The binder covers a patch of strands and flanking loops on a DUF3168 domain-containing protein from Bacillaceae, a surface where aromatic rings lie among charged and polar groups.

Target sequence: MNKVIEIRKAIQSAIKEAHPNVHFENAPDDAAYPYIVYNLPDSLNNGTLENFVLEVDGWDHPDNGDSTALEMMMDTVDKAMNRKTFVIAPDLFFTIYRDSRETITEKDKRLKHRRYTYQARTYGE

The starting design is a helical minibinder of 87 residues: SIDDMAEYYSYQFFKLYKKLKKAIKEGESIEYMEELLTEMKTIIEEFEKSYNENKDKLEDPEVTKKVLNILKSIVEKAQKKVDKLKQ

Computed backbone of the complex, before any changes:
């Protein structure tokens, strides 16, 4: 069993329950809006526990420039993950905590972008 | 931070659990395995006491309680595995 792959699978499933257009690392060029891209860019291991940084980016391109649908999508995704414990083996589990929420301004004012950053605190091996 | 209870006790617990898994794999003494299990159970007792005394001060007591229960399940299964080695 590969710990990182199993963590990624659990995260994929959790986000997908909240929204169907979910992509790891990169969205295809023709991805349908709104969509989510998530990434595991970093981790720190202290020899016993490992803490992963999880970045979840929501993207939308509303014709009217209204970000309300994107905000609702991000909230739904957050409720599926924040302060949840995921057991991926009898002795391997992780808990997700939101660290921050960020609005990222794009040059195209109709392109809406939000980033929620989480800690995935992993216990076991 | 103040909500590090689950992390603090889990770190102590998994440090011992790694030693126990190695002891089982390498066929070390049953006495040593039982000593490790006793230490792990002591950590769980301290964790539970700390939880009960401080749960109103925790930001996420439900998550902390779930972690505690998972550790209890792990030690219970580990004890059963060691018990089978005695037979």

Its first helix lies against the target's R121, Y123, F93, D91 and the loop from N46 to L49. Its third helix and the preceding loop meet the target's R83, T85, D91, F93, T95 and Y97. All structures and changes in binding described here are computed, not measured. Each trial makes one or two swaps in the current lead, the best binder so far, and is compared with it.

## Trial 1: F14M

Carrying F14M, the binder is predicted to interact with the target far more weakly than the starting design does. F14, on the first helix, rests against the target's F93, Y123 and G124. With methionine there, the model finds no reliable placement for the binder. A flexible chain is probably a poor substitute for a flat ring among aromatic neighbors.

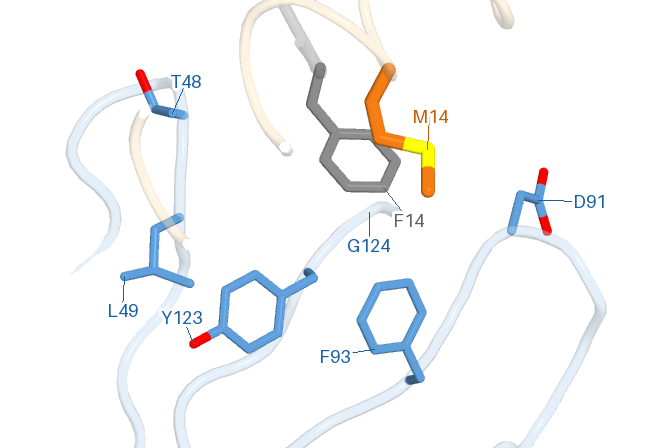
F14M near the target's F93, Y123 and G124, with the old side chain gray, the new one orange and target residues blue. Each close-up shows one of several predicted models, with close polar atoms joined by dashes; only those that persist from model to model count as bonds in the text.

## Trial 2: E7Y and V63Q

After E7Y and V63Q, predicted affinity is lower. The first swap removes a salt bridge to the target's R121. The second puts a polar amide on the third helix, where valine touches the target's R83 and T95. The resulting binding geometry is uncertain, and either swap could be responsible.

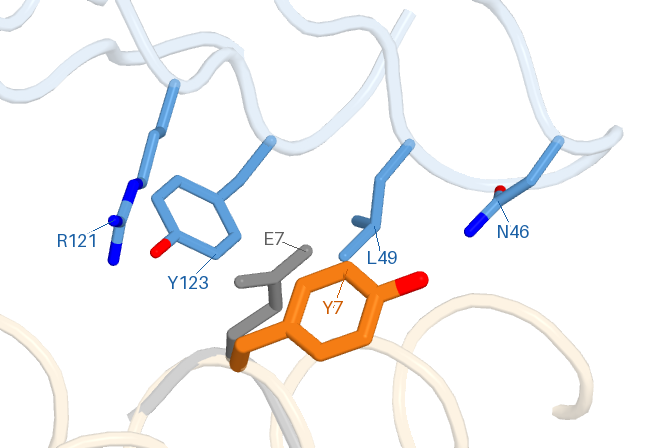
E7Y near the target's R121 and Y123, with the variant laid onto the earlier pose.

## Trial 3: Y17K and K66N

For Y17K with K66N, the prediction is a loss of affinity. On the first helix, K17 forms a salt bridge to the target's D91, replacing tyrosine's hydrogen bond and ring contact. On the third, N66 hardly reaches the target's T85, which lysine lies against. A new charge pair does not guarantee a net gain.

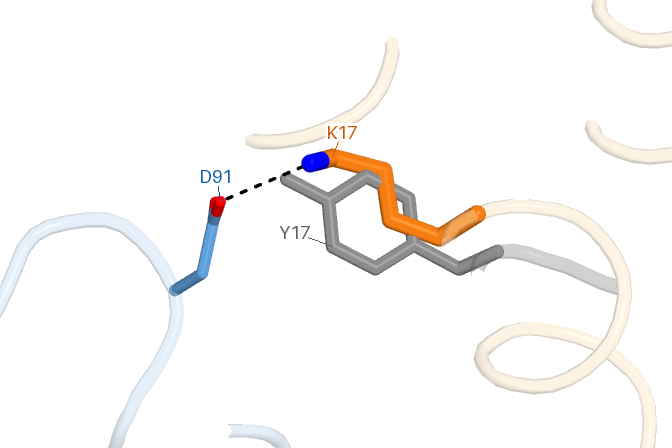
Y17K beside the target's D91.

## Trial 4: E7S and K77Q

When E7S and K77Q are modeled, the complex is greatly destabilized, and no dependable pose emerges. K77, on the third helix, only grazes the target's P90, whereas E7 pairs with its R121. Losing the acid is the likelier cause, as it may be with E7Y, though neither trial changes it alone.

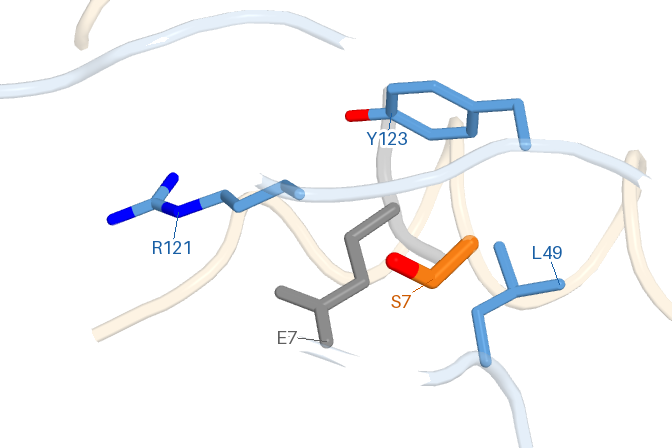
E7S near the target's L49, R121 and Y123.

## Trial 5: K21Y

With K21Y, the modeled interaction is weaker than the current lead's. K21, on the first helix, forms a salt bridge with the target's D91, while tyrosine finds no lasting partner. The binder's Y17 also loses its hydrogen bond to D91. This acidic edge of the site appears to suit a positive charge at position 21.

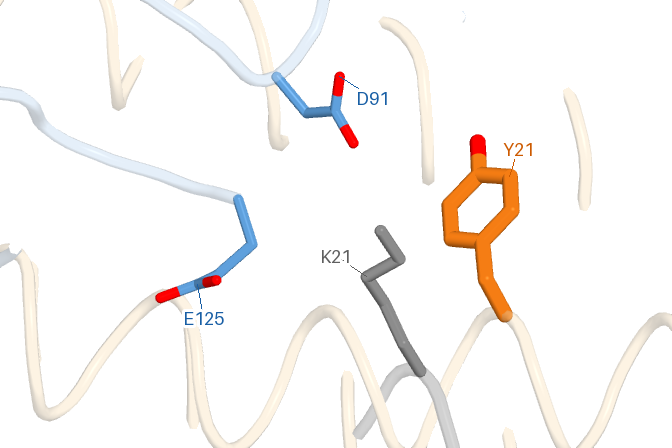
K21Y near the target's D91 and E125.

## Trial 6: E7D and S10G

After E7D and S10G, predicted affinity is much higher. The shorter D7 keeps the salt bridge to the target's R121, lies against that arginine and adds a hydrogen bond to Y123. One helical turn along, G10 only brushes the target's L49 and Y123, where serine leaned on Y123. A shorter acid and a missing side chain may together let the helix sit closer, though their shares cannot be separated. Both swaps enter the current lead.

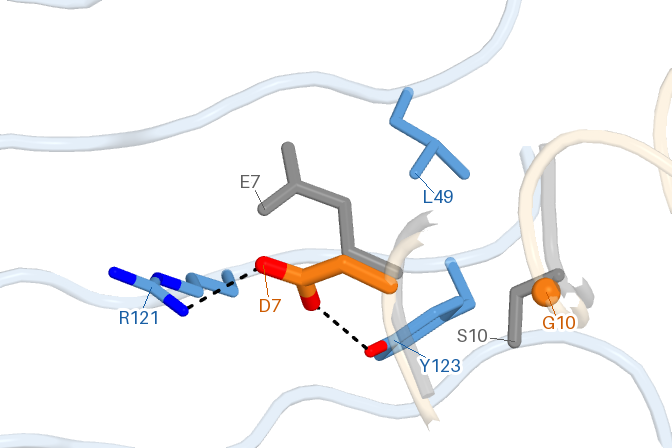
E7D and S10G beside the target's L49, R121 and Y123.

## Trial 7: Y17N and K66T

Y17N with K66T brings a large predicted loss of affinity. N17 still hydrogen bonds to the target's D91 but lacks the ring's contact with it, and T66 still touches the target's T85. The binder's K18 loses its hydrogen bond to the backbone of the target's G47. As in trial 3, keeping a polar link to D91 does not make up for changing both residues.

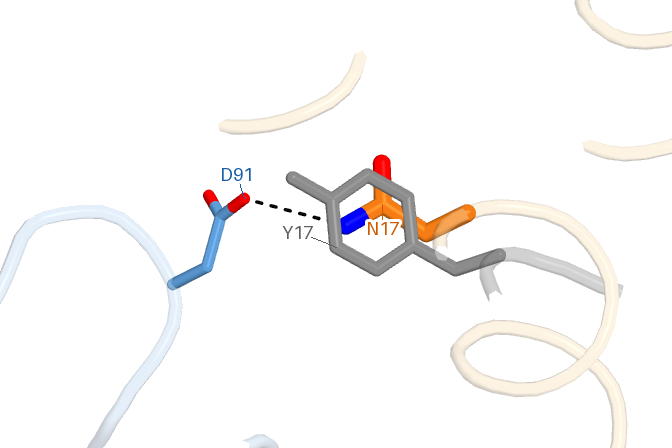
Y17N next to the target's D91.

## Trial 8: Y11E and F14T

Modeling Y11E with F14T leaves the complex far less stable. E11 hydrogen bonds to the target's N46 and keeps tyrosine's contacts with T48 and L49. T14 hydrogen bonds to the backbone of the target's G124 but no longer touches F93 or Y123. The new bonds probably cannot repay the removal of two rings from the first helix.

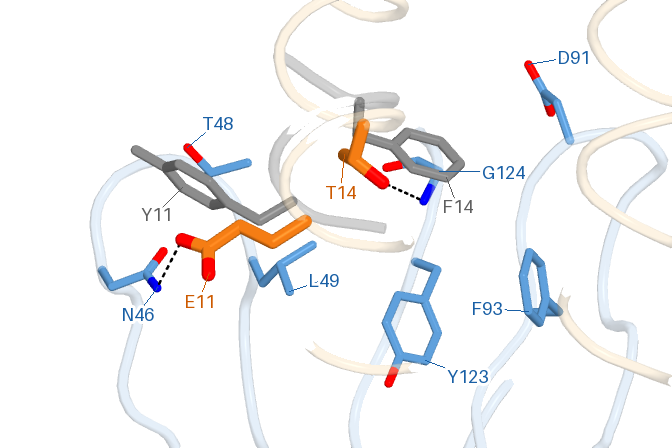
Y11E and F14T among the target's N46, T48, L49, F93, Y123 and G124.

## Trial 9: S1D and E46D

Carrying S1D and E46D, the binder is expected to bind more strongly than the current lead. At the N-terminus, where serine has no stable contact, D1 hydrogen bonds to the target's R83. The bond uses the binder's backbone, so it need not depend on the acid. Position 46, on the second helix, makes no sustained target contact before or after. Both swaps are carried forward.

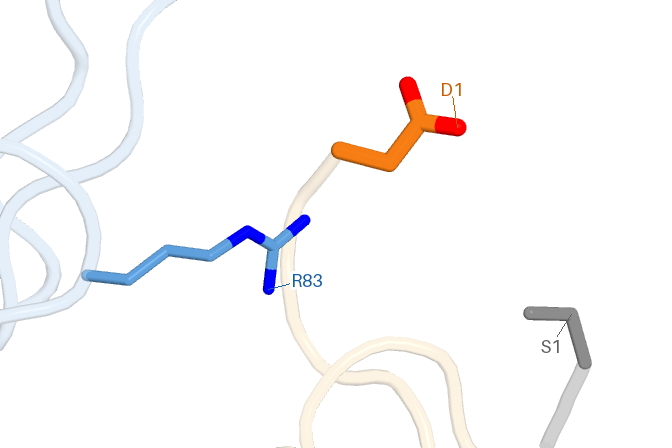
S1D near the target's R83, with the old binder laid onto the new pose.

## Trial 10: I2L and K18R

After I2L and K18R, computed affinity is much lower. R18 reproduces lysine's hydrogen bond to the target's G47 backbone and its salt bridge to E125. At the start of the first helix, however, L2 loses isoleucine's contacts with the target's Y97 and Q119, and the bond from D1 to R83 disappears. This suggests a disturbed N-terminus, without clearing K18R.

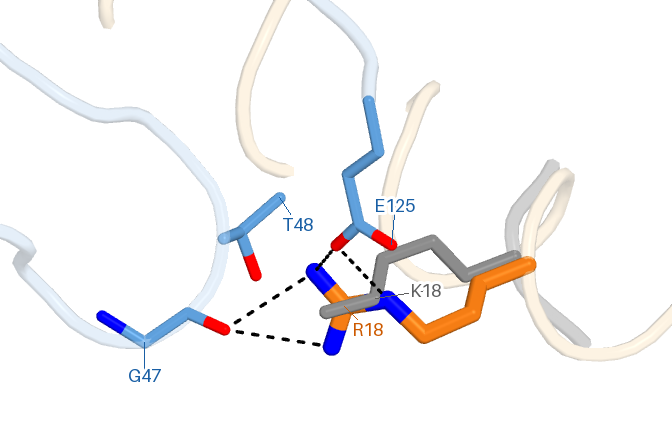
K18R beside the target's G47, T48 and E125.

## Trial 11: K66H

The prediction for K66H is a large loss of affinity. Histidine touches the target's T85 just as lysine does, so the local contact does not explain the result. Farther away, the binder's D1 lets go of R83, and its I2 leaves Y97 and Q119. The swap may subtly alter how the whole binder sits.

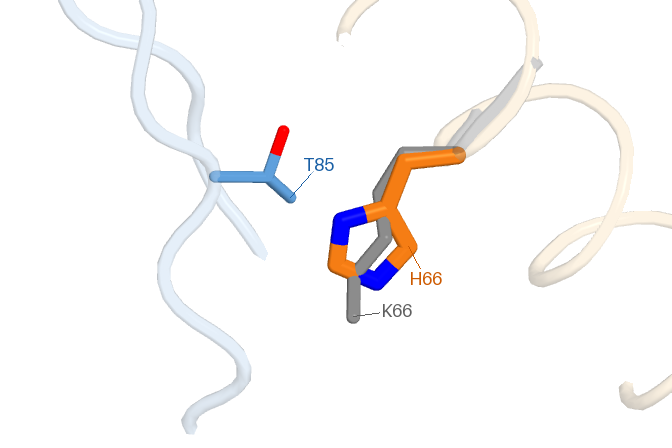
K66H against the target's T85.

## Trial 12: K66A

When K66A is modeled, the complex is strongly destabilized. Alanine scarcely reaches the target's T85, and the binder again loses the links from D1 to R83 and from I2 to Q119. Asparagine, threonine, histidine and alanine at position 66 all appear in designs with weaker predicted binding, whether or not they reach T85. Lysine's length or charge may be what counts.

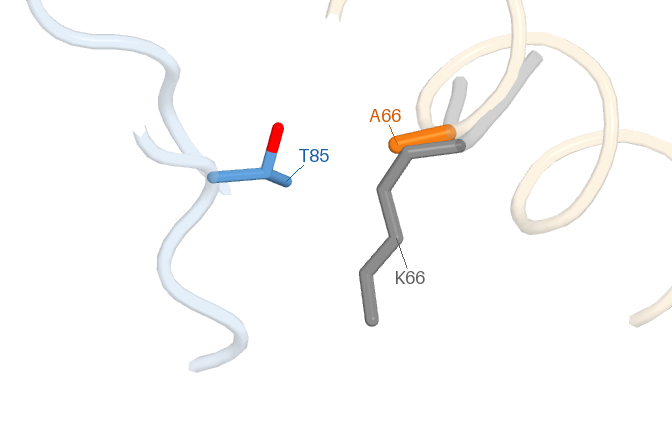
K66A near the target's T85.

## Trial 13: D1S

With D1S, the predicted interaction roughly matches that of the current lead, which keeps D1. Serine makes the same backbone hydrogen bond to the target's R83, so the acid seems dispensable in this pose. Because this variant retains E46D, it points to that swap as the source of the gain in trial 9, for reasons the contacts do not reveal.

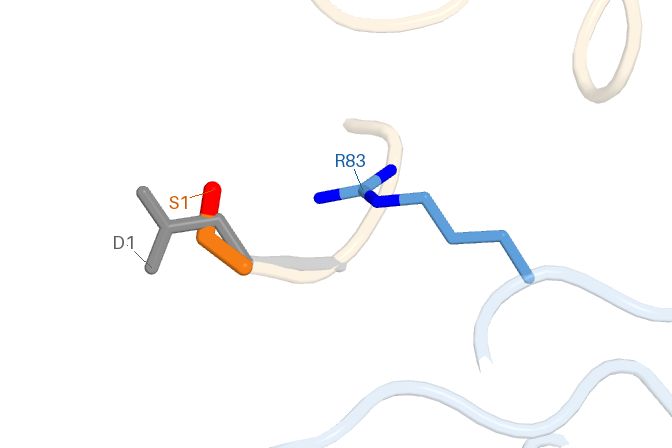
D1S beside the target's R83.

## Trial 14: I2L and L71M

After I2L and L71M, predicted affinity falls sharply. L2 again fails to hold the target's Y97 and Q119, and M71, on the third helix, loses leucine's contact with the target's F93. The links from the binder's D1 to R83 and K21 to D91 also go. Both swaps preserve hydrophobicity, which suggests that shape matters at one or both positions.

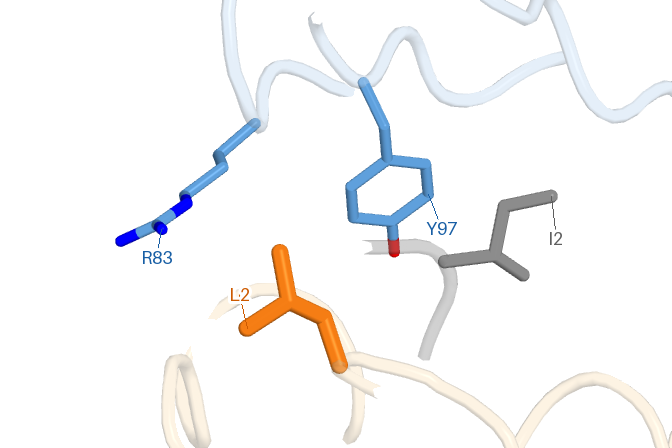
I2L near the target's R83 and Y97, with the old binder laid onto the new pose.

## Trial 15: D60Q

D60Q gives a predicted gain of affinity. In the loop before the third helix, D60 rests on the target's R83. The longer, neutral Q60 instead lies against K84 and T85 and hydrogen bonds to the T85 backbone, a partner well suited to an amide.

The binder also shifts. Its D1 and D4 now form salt bridges with R83, while D1's backbone bond and I2's contacts with Y97 and Q119 are lost. The gain may come from this rearrangement as much as from the new bond. D60Q joins the current lead.

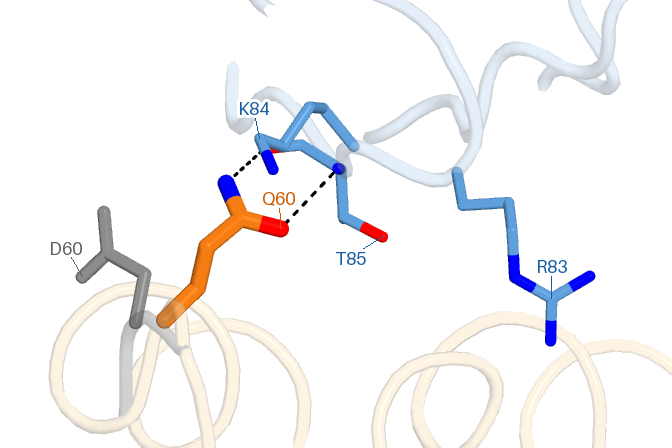
D60Q near the target's R83, K84 and T85, with the old binder laid onto the new pose.

## Trial 16: F14K and I70L

When F14K and I70L are modeled, the complex becomes much less stable. K14 hydrogen bonds to the target's T48 backbone and still touches T48 and Y123, but gives up F93 and G124. On the third helix, L70 keeps isoleucine's contact with the target's D91 and also loses F93. Stripping two nonpolar partners from that ring is a plausible cause.

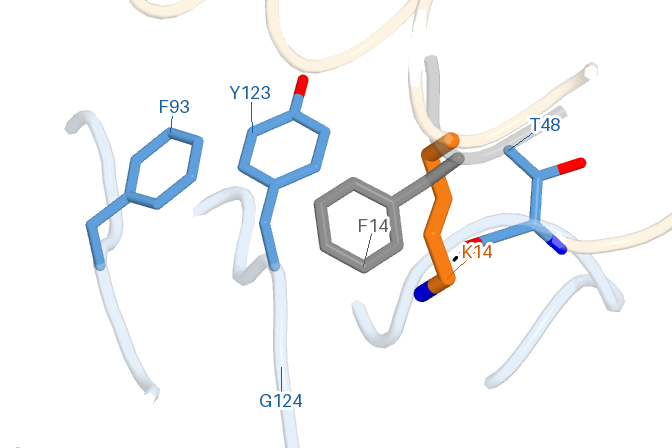
F14K among the target's T48, F93, Y123 and G124.

## Trial 17: G10L and Y11L

Carrying G10L and Y11L, the binder is predicted to bind far more weakly than the current lead. L10 presses on the target's F93 and Y123, which glycine only skims, while L11 retains little of tyrosine's contact with T48, L49 and Y123. The binder's D7 also stops lying against R121. Bulk at position 10 may prop the helix away, the ring at 11 may be missed, or both.

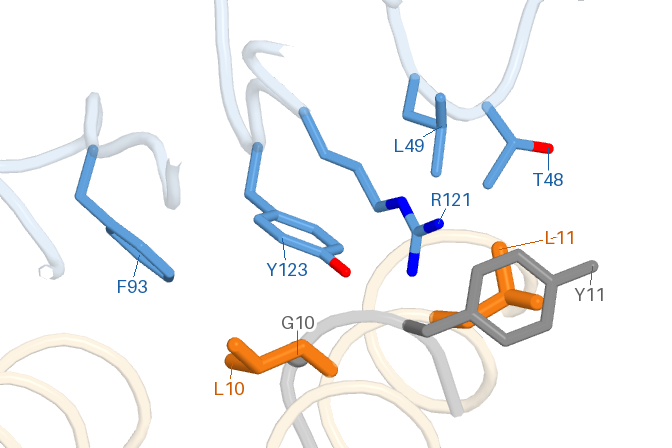
G10L and Y11L near the target's T48, L49, F93, R121 and Y123.

## Trial 18: K21N and I70Q

After K21N and I70Q, modeled affinity is lower. In the current lead K21 pairs with the target's E125, a salt bridge asparagine cannot make. Q70 trades isoleucine's contacts with the target's D91 and F93 for contact with P90 and a hydrogen bond to its backbone. The binder's L71 also leaves F93. The new bond apparently does not offset these losses.

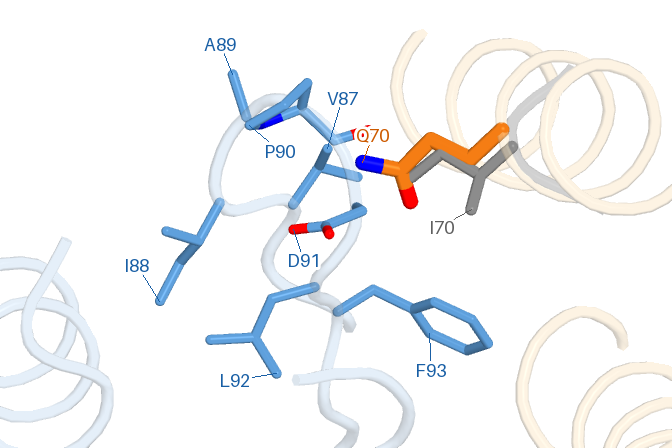
I70Q near the target's P90, D91 and F93.

## Trial 19: K15E

For K15E, the prediction is essentially no change in affinity. On the first helix, both lysine and glutamate lie against the target's T48, and glutamate adds a hydrogen bond to it. Charge seems to matter little beside this neutral residue. The current lead keeps K15.

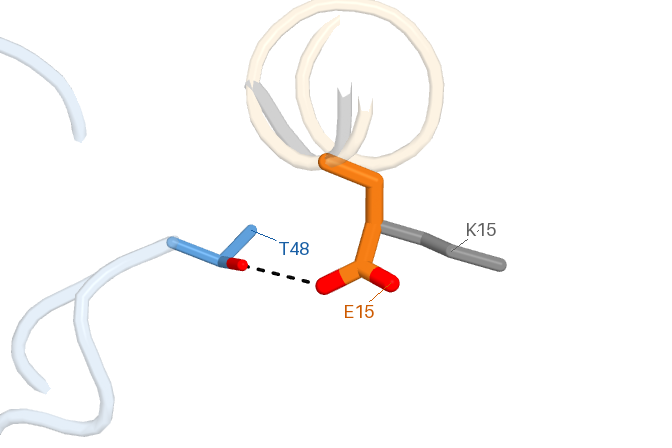
K15E beside the target's T48.

## The final design and what the target favors

The best design comes from trial 15 and carries S1D, E7D, S10G, E46D and D60Q. It is predicted to bind far better than the starting design, and its interface is modeled with confidence.

Final sequence: DIDDMADYYGYQFFKLYKKLKKAIKEGESIEYMEELLTEMKTIIEDFEKSYNENKDKLEQPEVTKKVLNILKSIVEKAQKKVDKLKQ

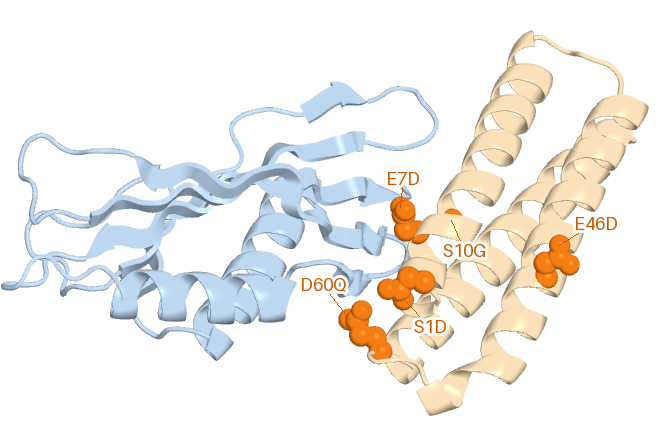
The whole final complex, with the target pale blue, the binder pale orange and side chains that differ from the start as orange spheres.

The predictions favor a nonpolar center around the target's F93 and Y123. The binder supplies it with a phenylalanine at 14, a tyrosine at 11 that also covers the target's T48 and L49, and the branched V67, I70 and L71. Beside it they favor a short acid at 7, meeting the target's R121, Y97 and Y123, together with glycine at 10.

Around the rim, the modeled target suits acids at binder positions 1 and 4 facing R83, glutamine at 60 for the T85 backbone, and lysine at 21 facing D91 or E125. Lysine at 66, which ends up against the target's V87, is worth keeping. So, on evidence from paired swaps, are I2, Y17 and K18. Position 15 accepts either charge, and aspartate at 46 seems helpful despite lying away from the interface.

The predictions argue against replacing the central rings, removing the acid at 7, adding bulk at 10, or giving up contact with the target's F93 for an extra hydrogen bond.